Client: My target is a GIY-YIG domain-containing protein from Staphylococcus: MLNLKQLYKEYKKEIEGIRNGPRFKLDKTTINTTISKEARGVYGLWHNNKLIYIGQSGMGKTQKLAQRVRQYTNKTDTGIKNMKEYLENNNIEYKELEFCYIEIEEKPLILIVETVLISYFQKAYPDSMVVNKKYLE

My starting binder is this nanobody: QVQLQESGGGLVQAGGSLRLSCKASGITSGILLTTWYRQAPGKERELVALITGGGRTSTVDSVKGRFTISRDNVQNTVYLEMNNLKPEDTAVYYCNAVDWSDEASYWGQGTQVTVSS

Folding the sequences together gives this model.
Amino acid sequence: MLNLKQLYKEYKKEIEGIRNGPRFKLDKTTINTTISKEARGVYGLWHNNKLIYIGQSGMGKTQKLAQRVRQYTNKTDTGIKNMKEYLENNNIEYKELEFCYIEIEEKPLILIVETVLISYFQKAYPDSMVVNKKYLE
Amino acid sequence: QVQLQESGGGLVQAGGSLRLSCKASGITSGILLTTWYRQAPGKERELVALITGGGRTSTVDSVKGRFTISRDNVQNTVYLEMNNLKPEDTAVYYCNAVDWSDEASYWGQGTQVTVSS
């Protein structure tokens, strides 16, 4: 049975993995030594102990999780427009950010878990989870 | 309240095609995830394909390249285009919608797909 309450219960481990799991400095060396080259799944971005963004990678043939997270360290990257605008408007440098992640091998599960995490954390942290667009409204 | 109606099932020969529809009525602005499942006799219901509120899609490996999921936001309808059908695709197909509210899950009645050799 798939409703959000049941999905939050089913994916409680992933929710807690983002909330309470390890966080790492957002830089290329740390990303390269932390995230397996072949990993796909979901990631979170944090600033000042507040979760500000949830994303995913690995749905396509080539881009994996490490490659996606590294994009946030590149000021000229066009694939991070919403985050870049948020950082610029708030005078935040990307090196002030931390990342967390969860490896997920199965592609349909990546989309389900991303949906669960975004909806959960937008409801729980509406003042900080401002870079993700709402699915509603 | 959201109501879902599946249609488009039927009897088809192997190699044929069908398009299933999942039409949503009522208030649909809160749907985050629409999923097609199928259930063959004596088997558990299994995931086939999904589409997120943002429009991203995925299909399971067993139907990859043969099935495509899409959505028409004007008609509030999610489609499952099934090509190159095989006897092992024979099942009742159900659509499900997950709403932004934590309290509601919506299911259709199911539509039978039978693929003969």
């Amino acid at each position: 049975m798939l409703n959000l309450k049941q999905l939050y219960k089913e994916y409680k481990k992933e929710i807690e993995g983002i909330r309470n799991g390890p966080r790492f400095k957002l830089d290329k060396t740390t990303i390269n030594t932390t995230i397996s080259k072949e990993a796909r799944g979901v990631y979170g971005l944090w600033h000042n102990n507040k979760l500000i963004y949830i994303g995913q990678s690995g749905m396509g043939k080539t881009q994996k999780l490490a490659q996606r997270v590294r994009q946030y360290t590149n000021k000229t990257d066009t694939g991070i427009k919403n985050m870049k605008e948020y950082l610029e408007n708030n005078n935040i440098e990307y090196k002030e950010l931390e990342f967390c992640y969860i490896e997920i091998e199965e592609k349909p599960l990546i989309l389900i878990v991303e949906t669960v995490l975004i909806s959960y954390f937008q409801k729980a942290y509406p003042d900080s989870m401002v870079v993700n667009k709402k699915y509603l409204e | 309240q959201v109501q879902l109606q599946e249609s488009g099932g039927g009897l088809v020969q192997a190699g044929g095609s069908l398009r299933l529809s999942c039409k949503a009525s009522g208030i649909t602005s809160g749907i985050l995830l629409t999923t097609w499942y199928r259930q063959a006799p004596g088997k558990e219901r299994e995931l086939v394909a999904l589409i997120t509120g943002g429009g991203r899609t995925s299909t399971v490996d067993s139907v990859k390249g043969r099935f495509t999921i899409s959505r028409d936001n004007v008609q509030n309808t999610v489609y499952l285009e099934m090509n190159n059908l095989k006897p092992e695709d024979t099942a009742v197909y159900y659509c499900n919608a997950v709403d932004w509210s934590d309290e509601a899950s919506y299911w259709g009645q199911g539509t039978q797909v039978t693929v003969s050799s």

Where do they meet?

Consultant: On a largely helical surface. The binder's CDR2 covers target Pro108, Leu111 and Ile112, while CDR1 reaches target Leu4, Thr115 and Tyr135. CDR3 spans the target's N-terminus and its Ser119, Lys123 and Leu136. All structures and binding effects here are computed, not measured. Numbering runs sequentially along each chain, without an antibody scheme.

Client: With the starting binder as the current lead, does Leu32→Ser with Asn96→Ile weaken or strengthen the association?

Consultant: It is predicted to weaken it greatly. Binder Leu32 in CDR1 rests against target Leu4, Thr115 and Tyr135, while Asn96 in CDR3 only grazes target Leu2. The mutant has no reliable pose. Small, polar serine may leave that patch uncovered, though either edit could be responsible.

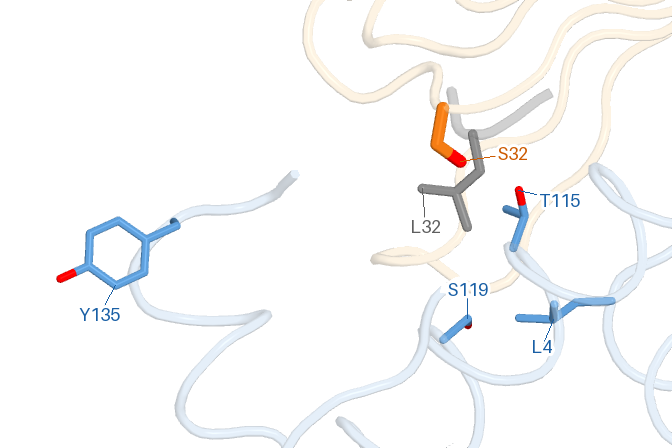
Leu32→Ser, with the old side chain gray, the new one orange, and target Leu4, Thr115, Ser119 and Tyr135 blue. Only one of the repeated predictions is pictured each time, with dashes for its possible hydrogen bonds; the description keeps to bonds found in a majority of the models.

Client: Is binding impaired by Leu33→Val with Asp102→Arg?

Consultant: Yes, severely, in the prediction. Binder Leu33 in CDR1 brushes target Ile112, and Asp102 in CDR3 lies against target Lys5. Arginine would bring positive charge beside that lysine, but the mutant's placement is too uncertain to confirm repulsion.

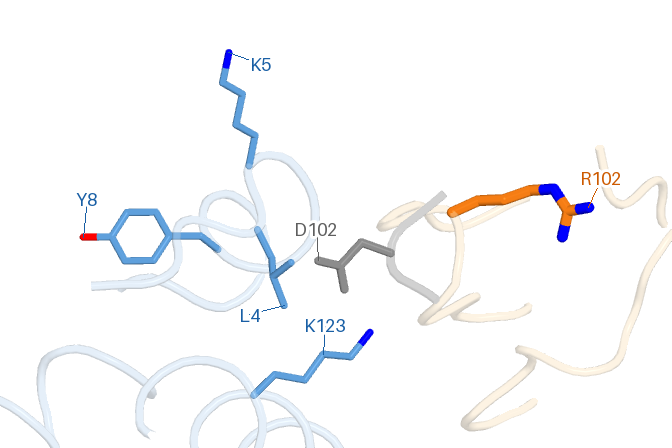
Asp102→Arg beside target Leu4, Lys5, Tyr8 and Lys123.

Client: Is binding better after Leu32→Gly with Leu33→Ala, or not?

Consultant: Not. It's predicted to be far worse, and no dependable pose emerges. Trimming both leucines probably strips away the nonpolar surface that CDR1 offers target Leu4, Thr115 and Tyr135, and glycine may also loosen the loop.

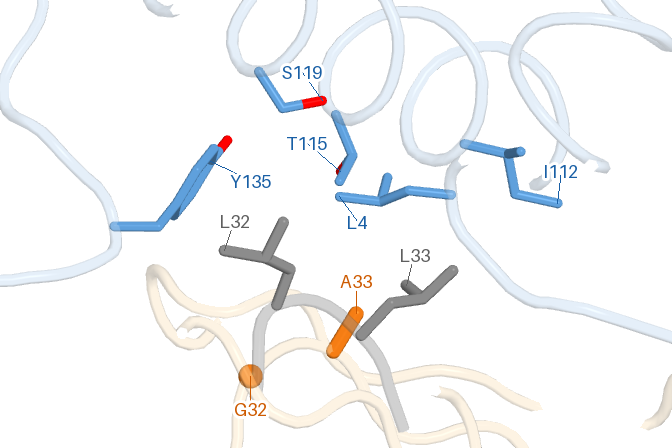
Leu32→Gly and Leu33→Ala laid onto the current lead's pose, near target Leu4, Ile112, Thr115 and Tyr135.

Client: True or false: Thr52→Phe with Ser58→Val strengthens binding.

Consultant: False; predicted binding gets much weaker. In the binder's CDR2, Thr52 sits against target Leu111 and Ser58 against target Pro108. Bulkier replacements may not fit there, although the mutant cannot be placed well enough to tell.

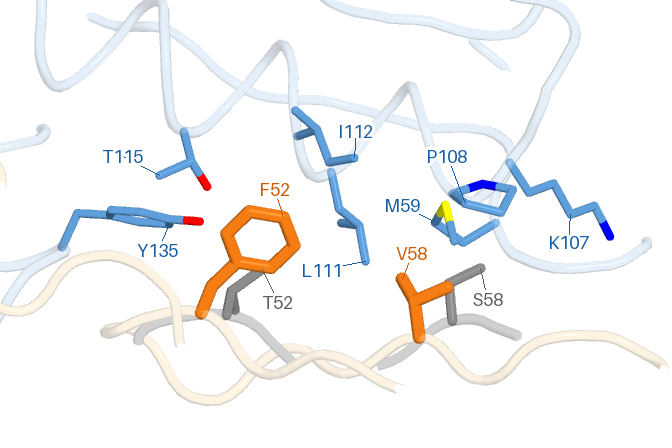
Thr52→Phe and Ser58→Val with target Pro108, Leu111 and Ile112.

Client: Does the mutant with Trp100→His and Ser105→His lose affinity?

Consultant: Yes, a large loss is predicted. In CDR3, binder Trp100 covers target Ser119, Lys123 and Leu136, with a backbone hydrogen bond to that lysine; histidine merely skims target Leu4 and Lys123. Binder Ser105 rests on target Met1, whereas His105 touches the N-terminus only lightly. Thinner packing seems to outweigh a new hydrogen bond from binder Asn96 to the backbone of target Leu2.

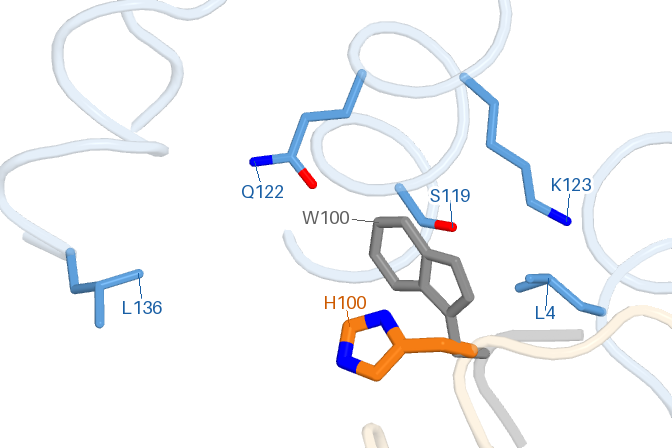
Trp100→His among target Ser119, Gln122, Lys123 and Leu136.

Client: Does Leu32→Phe with Arg56→Lys weaken or strengthen the association?

Consultant: It weakens the modelled association sharply. Binder Phe32 keeps leucine's partners and adds target Ser119. In CDR2, Lys56 retains arginine's contact with target Leu111 and forms a salt bridge with target Glu114. Binder Trp100 and Ser105 also gain hydrogen bonds, so the contacts don't explain this loss.

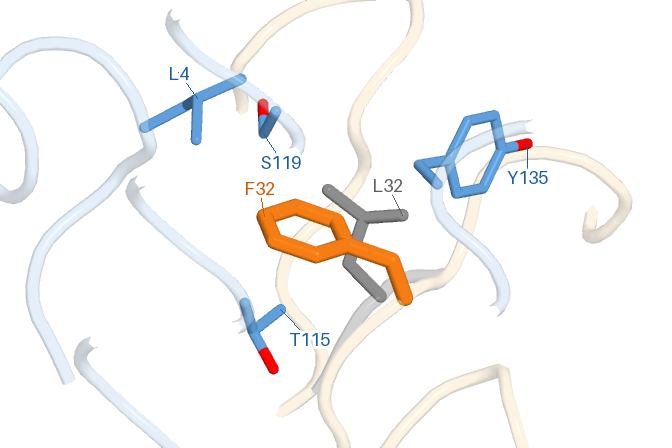
Leu32→Phe with target Leu4, Thr115, Ser119 and Tyr135.

Client: Is binding impaired by Leu32→Phe with Asp102→Trp?

Consultant: Yes, it's expected to be badly impaired, and the pose is unresolved. The binder's leucine by target Leu4 and aspartate by target Lys5 both become larger aromatics. Crowding is plausible, as is the cost of removing a negative charge near lysine.

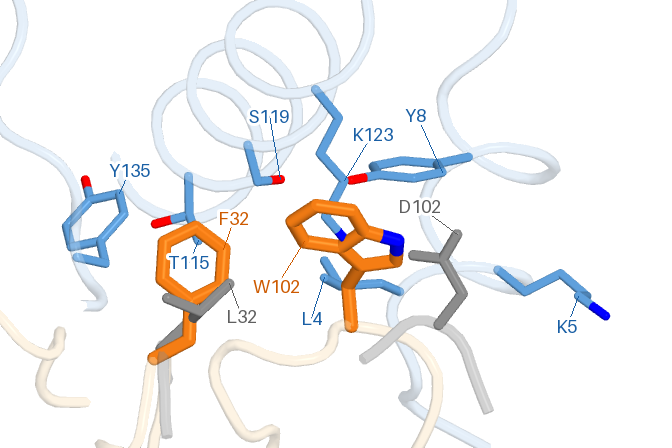
Leu32→Phe and Asp102→Trp laid onto the current lead's pose, near target Leu4, Lys5, Tyr8 and Tyr135.

Client: Is binding better after Leu32→Met with Trp100→Gln, or not?

Consultant: Not. Computed binding is far worse. Binder Met32 still meets target Leu4 and Thr115 but trades Tyr135 for Ser119. Binder Gln100 keeps the backbone hydrogen bond to target Lys123 and loses the ring's packing, which suggests that the bond alone is not enough.

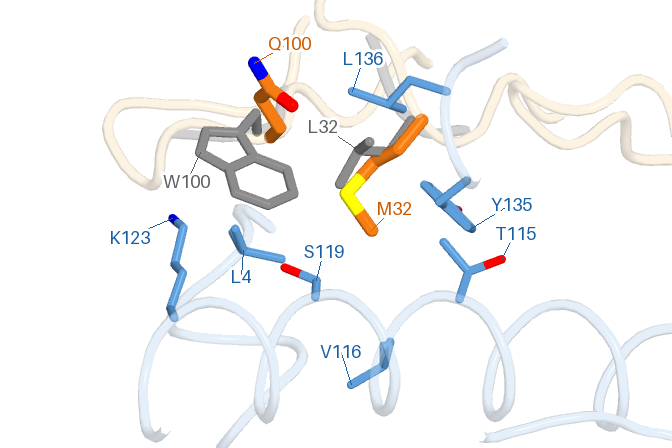
Leu32→Met and Trp100→Gln with target Leu4, Thr115, Ser119, Lys123 and Tyr135.

Client: True or false: Leu32→Gly with Asp102→Thr strengthens binding.

Consultant: False; the prediction is much weaker binding, with no trustworthy pose. Glycine has no side chain to replace leucine's against target Leu4, Thr115 and Tyr135, and threonine removes the charge beside target Lys5. Either could contribute.

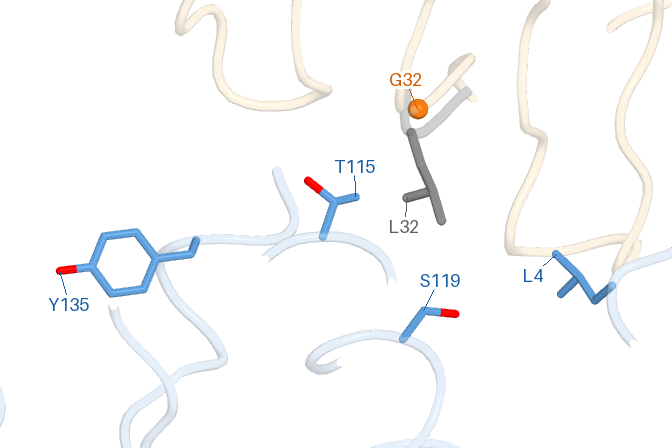
Leu32→Gly facing target Leu4, Thr115, Ser119 and Tyr135.

Client: Does the mutant with Arg56→Asp and Ser58→Lys lose affinity?

Consultant: Yes, predicted affinity falls. Binder Asp56 stays on target Leu111 but lies near negative Glu114. Binder Lys58 keeps target Pro108 and adds Met59 and positive Lys107. These two like-charge pairings may outweigh the extra contacts elsewhere and the relief of two older pairings, binder Asp61 with target Glu106 and binder Lys64 with target Lys107.

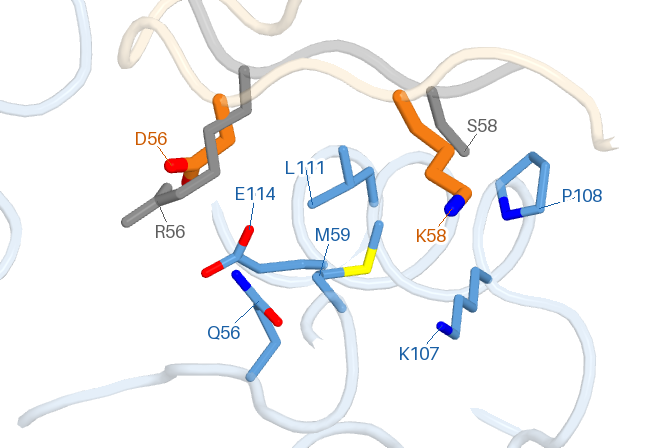
Arg56→Asp and Ser58→Lys with target Met59, Lys107, Pro108, Leu111 and Glu114.

Client: Does Ile31→Ala with Thr57→Ala weaken or strengthen the association?

Consultant: Weakens it, by prediction. Binder position 31 in CDR1 loses a faint touch on target Leu136, while position 57 in CDR2 grazes target Met59 and Leu111 both before and after. That explains little; perhaps these branched side chains help shape their loops.

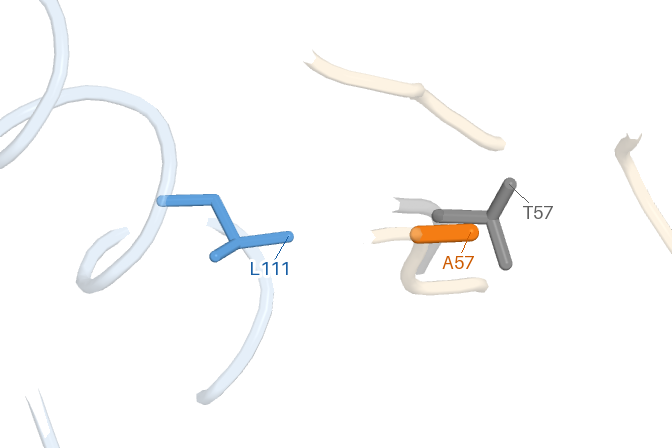
Thr57→Ala beside target Leu111.

Client: Is binding impaired by Ser29→Val with Leu32→Ser?

Consultant: Yes, modelled binding drops steeply, leaving no credible pose. Binder Ser29 in CDR1 hardly reaches target Leu136, so the likelier cause is losing leucine's contact with target Leu4, Thr115 and Tyr135, though neither edit is tested alone.

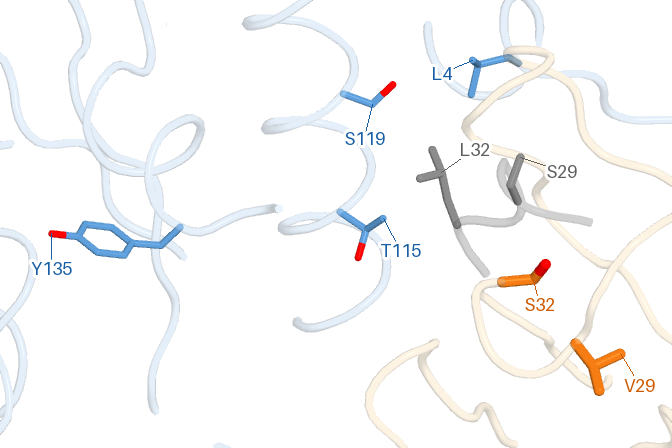
Ser29→Val and Leu32→Ser with target Leu4, Thr115, Ser119 and Tyr135.

Client: Is binding better after Leu32→Tyr with Leu33→Val, or not?

Consultant: Not. It's expected to be far worse, and the new contacts are uncertain. Tyrosine may be too large for leucine's place between target Leu4 and Tyr135. Valine replaces a residue with only marginal contact to target Ile112, but could alter the loop's shape.

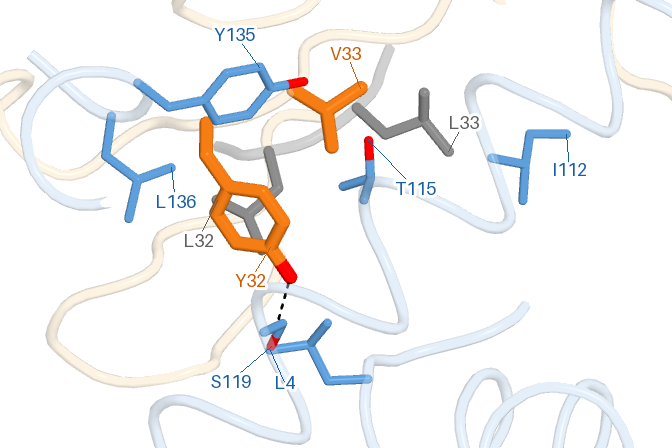
Leu32→Tyr and Leu33→Val near target Leu4, Ile112, Thr115 and Tyr135.

Client: True or false: Gly54→Arg with Val98→Ile strengthens binding.

Consultant: True, predicted binding improves, and this mutant becomes the current lead. In CDR2, binder Gly54 has no lasting contact, whereas arginine lies against target Tyr135. In CDR3, Val98 meets target Asn3, Leu4 and Leu7; the larger isoleucine meets target Met1 and Leu4. Binder Glu103 also gains contact with target Lys5, and binder Ser105 hydrogen-bonds to the backbone of target Met1. Arginine suits aromatic neighbours and isoleucine nonpolar ones, so either edit may help.

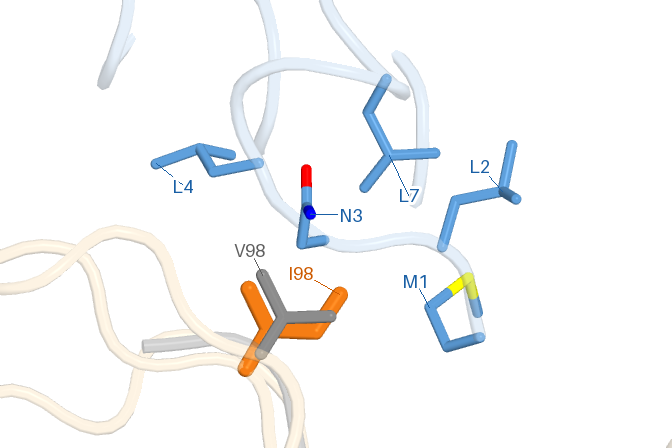
Val98→Ile with target Met1, Leu2, Asn3, Leu4 and Leu7.

Client: Does that lead lose affinity with Gly30→Asp and Ser105→Asn?

Consultant: Yes, computed affinity is lower, so neither edit is kept. Binder Asp30 brushes target Leu136, where glycine makes no stable contact. Binder Asn105 stays against target Asn3 but lacks serine's hydrogen bond to target Met1. That loss may matter, as may reduced flexibility in CDR1.

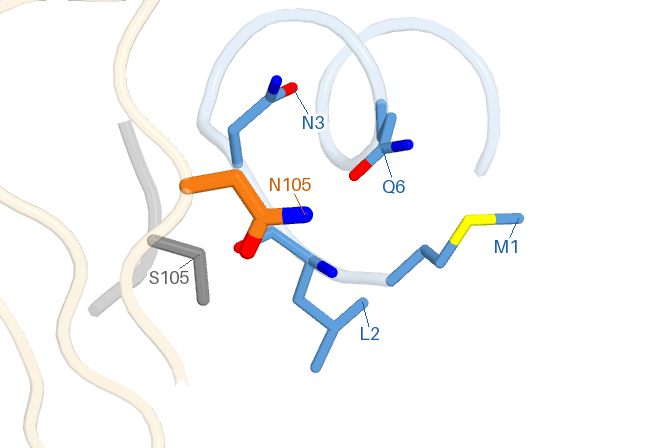
Ser105→Asn beside target Met1, Leu2, Asn3 and Gln6.

Client: Does Arg54→Val with Trp100→Val weaken or strengthen the association?

Consultant: It weakens the predicted association greatly. Binder position 54 lets go of target Tyr135, and position 100 loses target Lys123 and Leu136, backbone hydrogen bond included. Neither valine holds a steady contact, probably because both are too short.

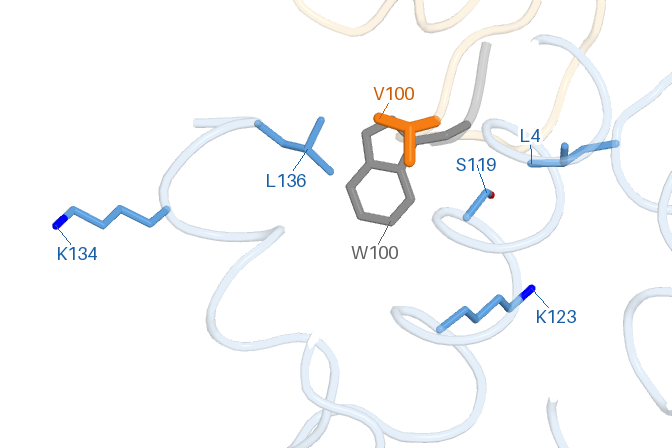
Trp100→Val with target Ser119, Lys123 and Leu136.

Client: Is binding impaired by Arg56→Ser with Trp100→Phe?

Consultant: Not at all; it's predicted to be enhanced, and both edits join the current lead. Binder Ser56 keeps contact with target Leu111 and adds a hydrogen bond to target Gln56. Binder Phe100 preserves tryptophan's backbone bond and its contacts with target Lys123 and Leu136, while adding Ser119 and Gln122. Binder Arg54 now hydrogen-bonds to target Tyr53 and forms a salt bridge with target Glu114. Serine may make room for that arginine, and the smaller ring may fit more snugly, but their effects can't be separated.

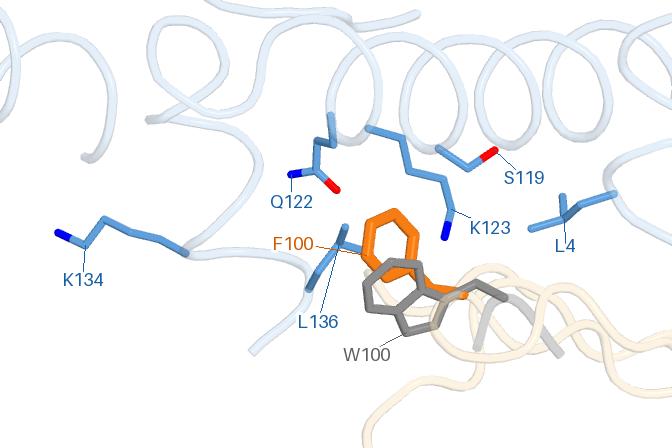
Trp100→Phe among target Ser119, Gln122, Lys123 and Leu136.

Client: Which design is best overall?

Consultant: The one carrying Gly54→Arg, Arg56→Ser, Val98→Ile and Trp100→Phe, which is predicted to bind far better than the start, with a confidently modelled interface: QVQLQESGGGLVQAGGSLRLSCKASGITSGILLTTWYRQAPGKERELVALITGRGSTSTVDSVKGRFTISRDNVQNTVYLEMNNLKPEDTAVYYCNAIDFSDEASYWGQGTQVTVSS

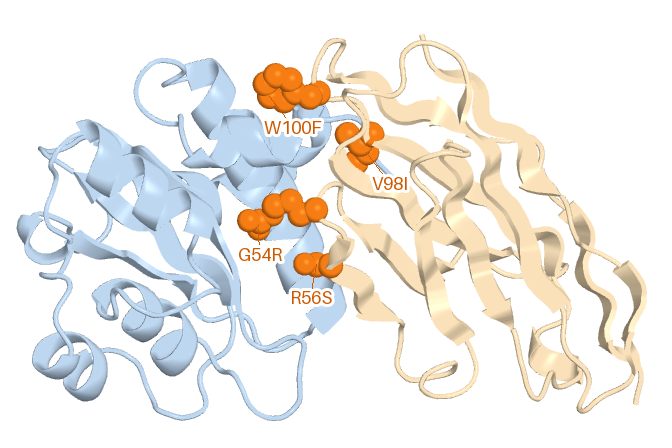
The final complex, with the target pale blue, the binder pale orange and side chains that differ from the start as orange spheres.

Client: What does this target want from a binder?

Consultant: The predictions favor well-sized nonpolar contacts with matched polar partners around them. Because the edits come in pairs, each position's preference is an inference.

In CDR1, they favor keeping Leu32 against target Leu4 and Thr115; every mutant replacing it fares far worse, whether the substitute is small, flexible or aromatic. In CDR3, they favor a hydrophobic aromatic at 100, with phenylalanine in the best design, alongside Ile98 and a small hydrogen-bonding Ser105 at the target's N-terminus. In CDR2, they favor Leu50 with compact Thr52 and Ser58 over the target helix bearing Pro108 and Leu111, plus a small polar Ser56 beside a long, positive Arg54 that reaches target Tyr53, Glu114 and Tyr135.

They disfavor short or polar replacements at binder position 100, added bulk at 52 and 58, and new like charges near target Lys5, Lys107 or Glu114. Extra contacts alone do not ensure better predicted binding.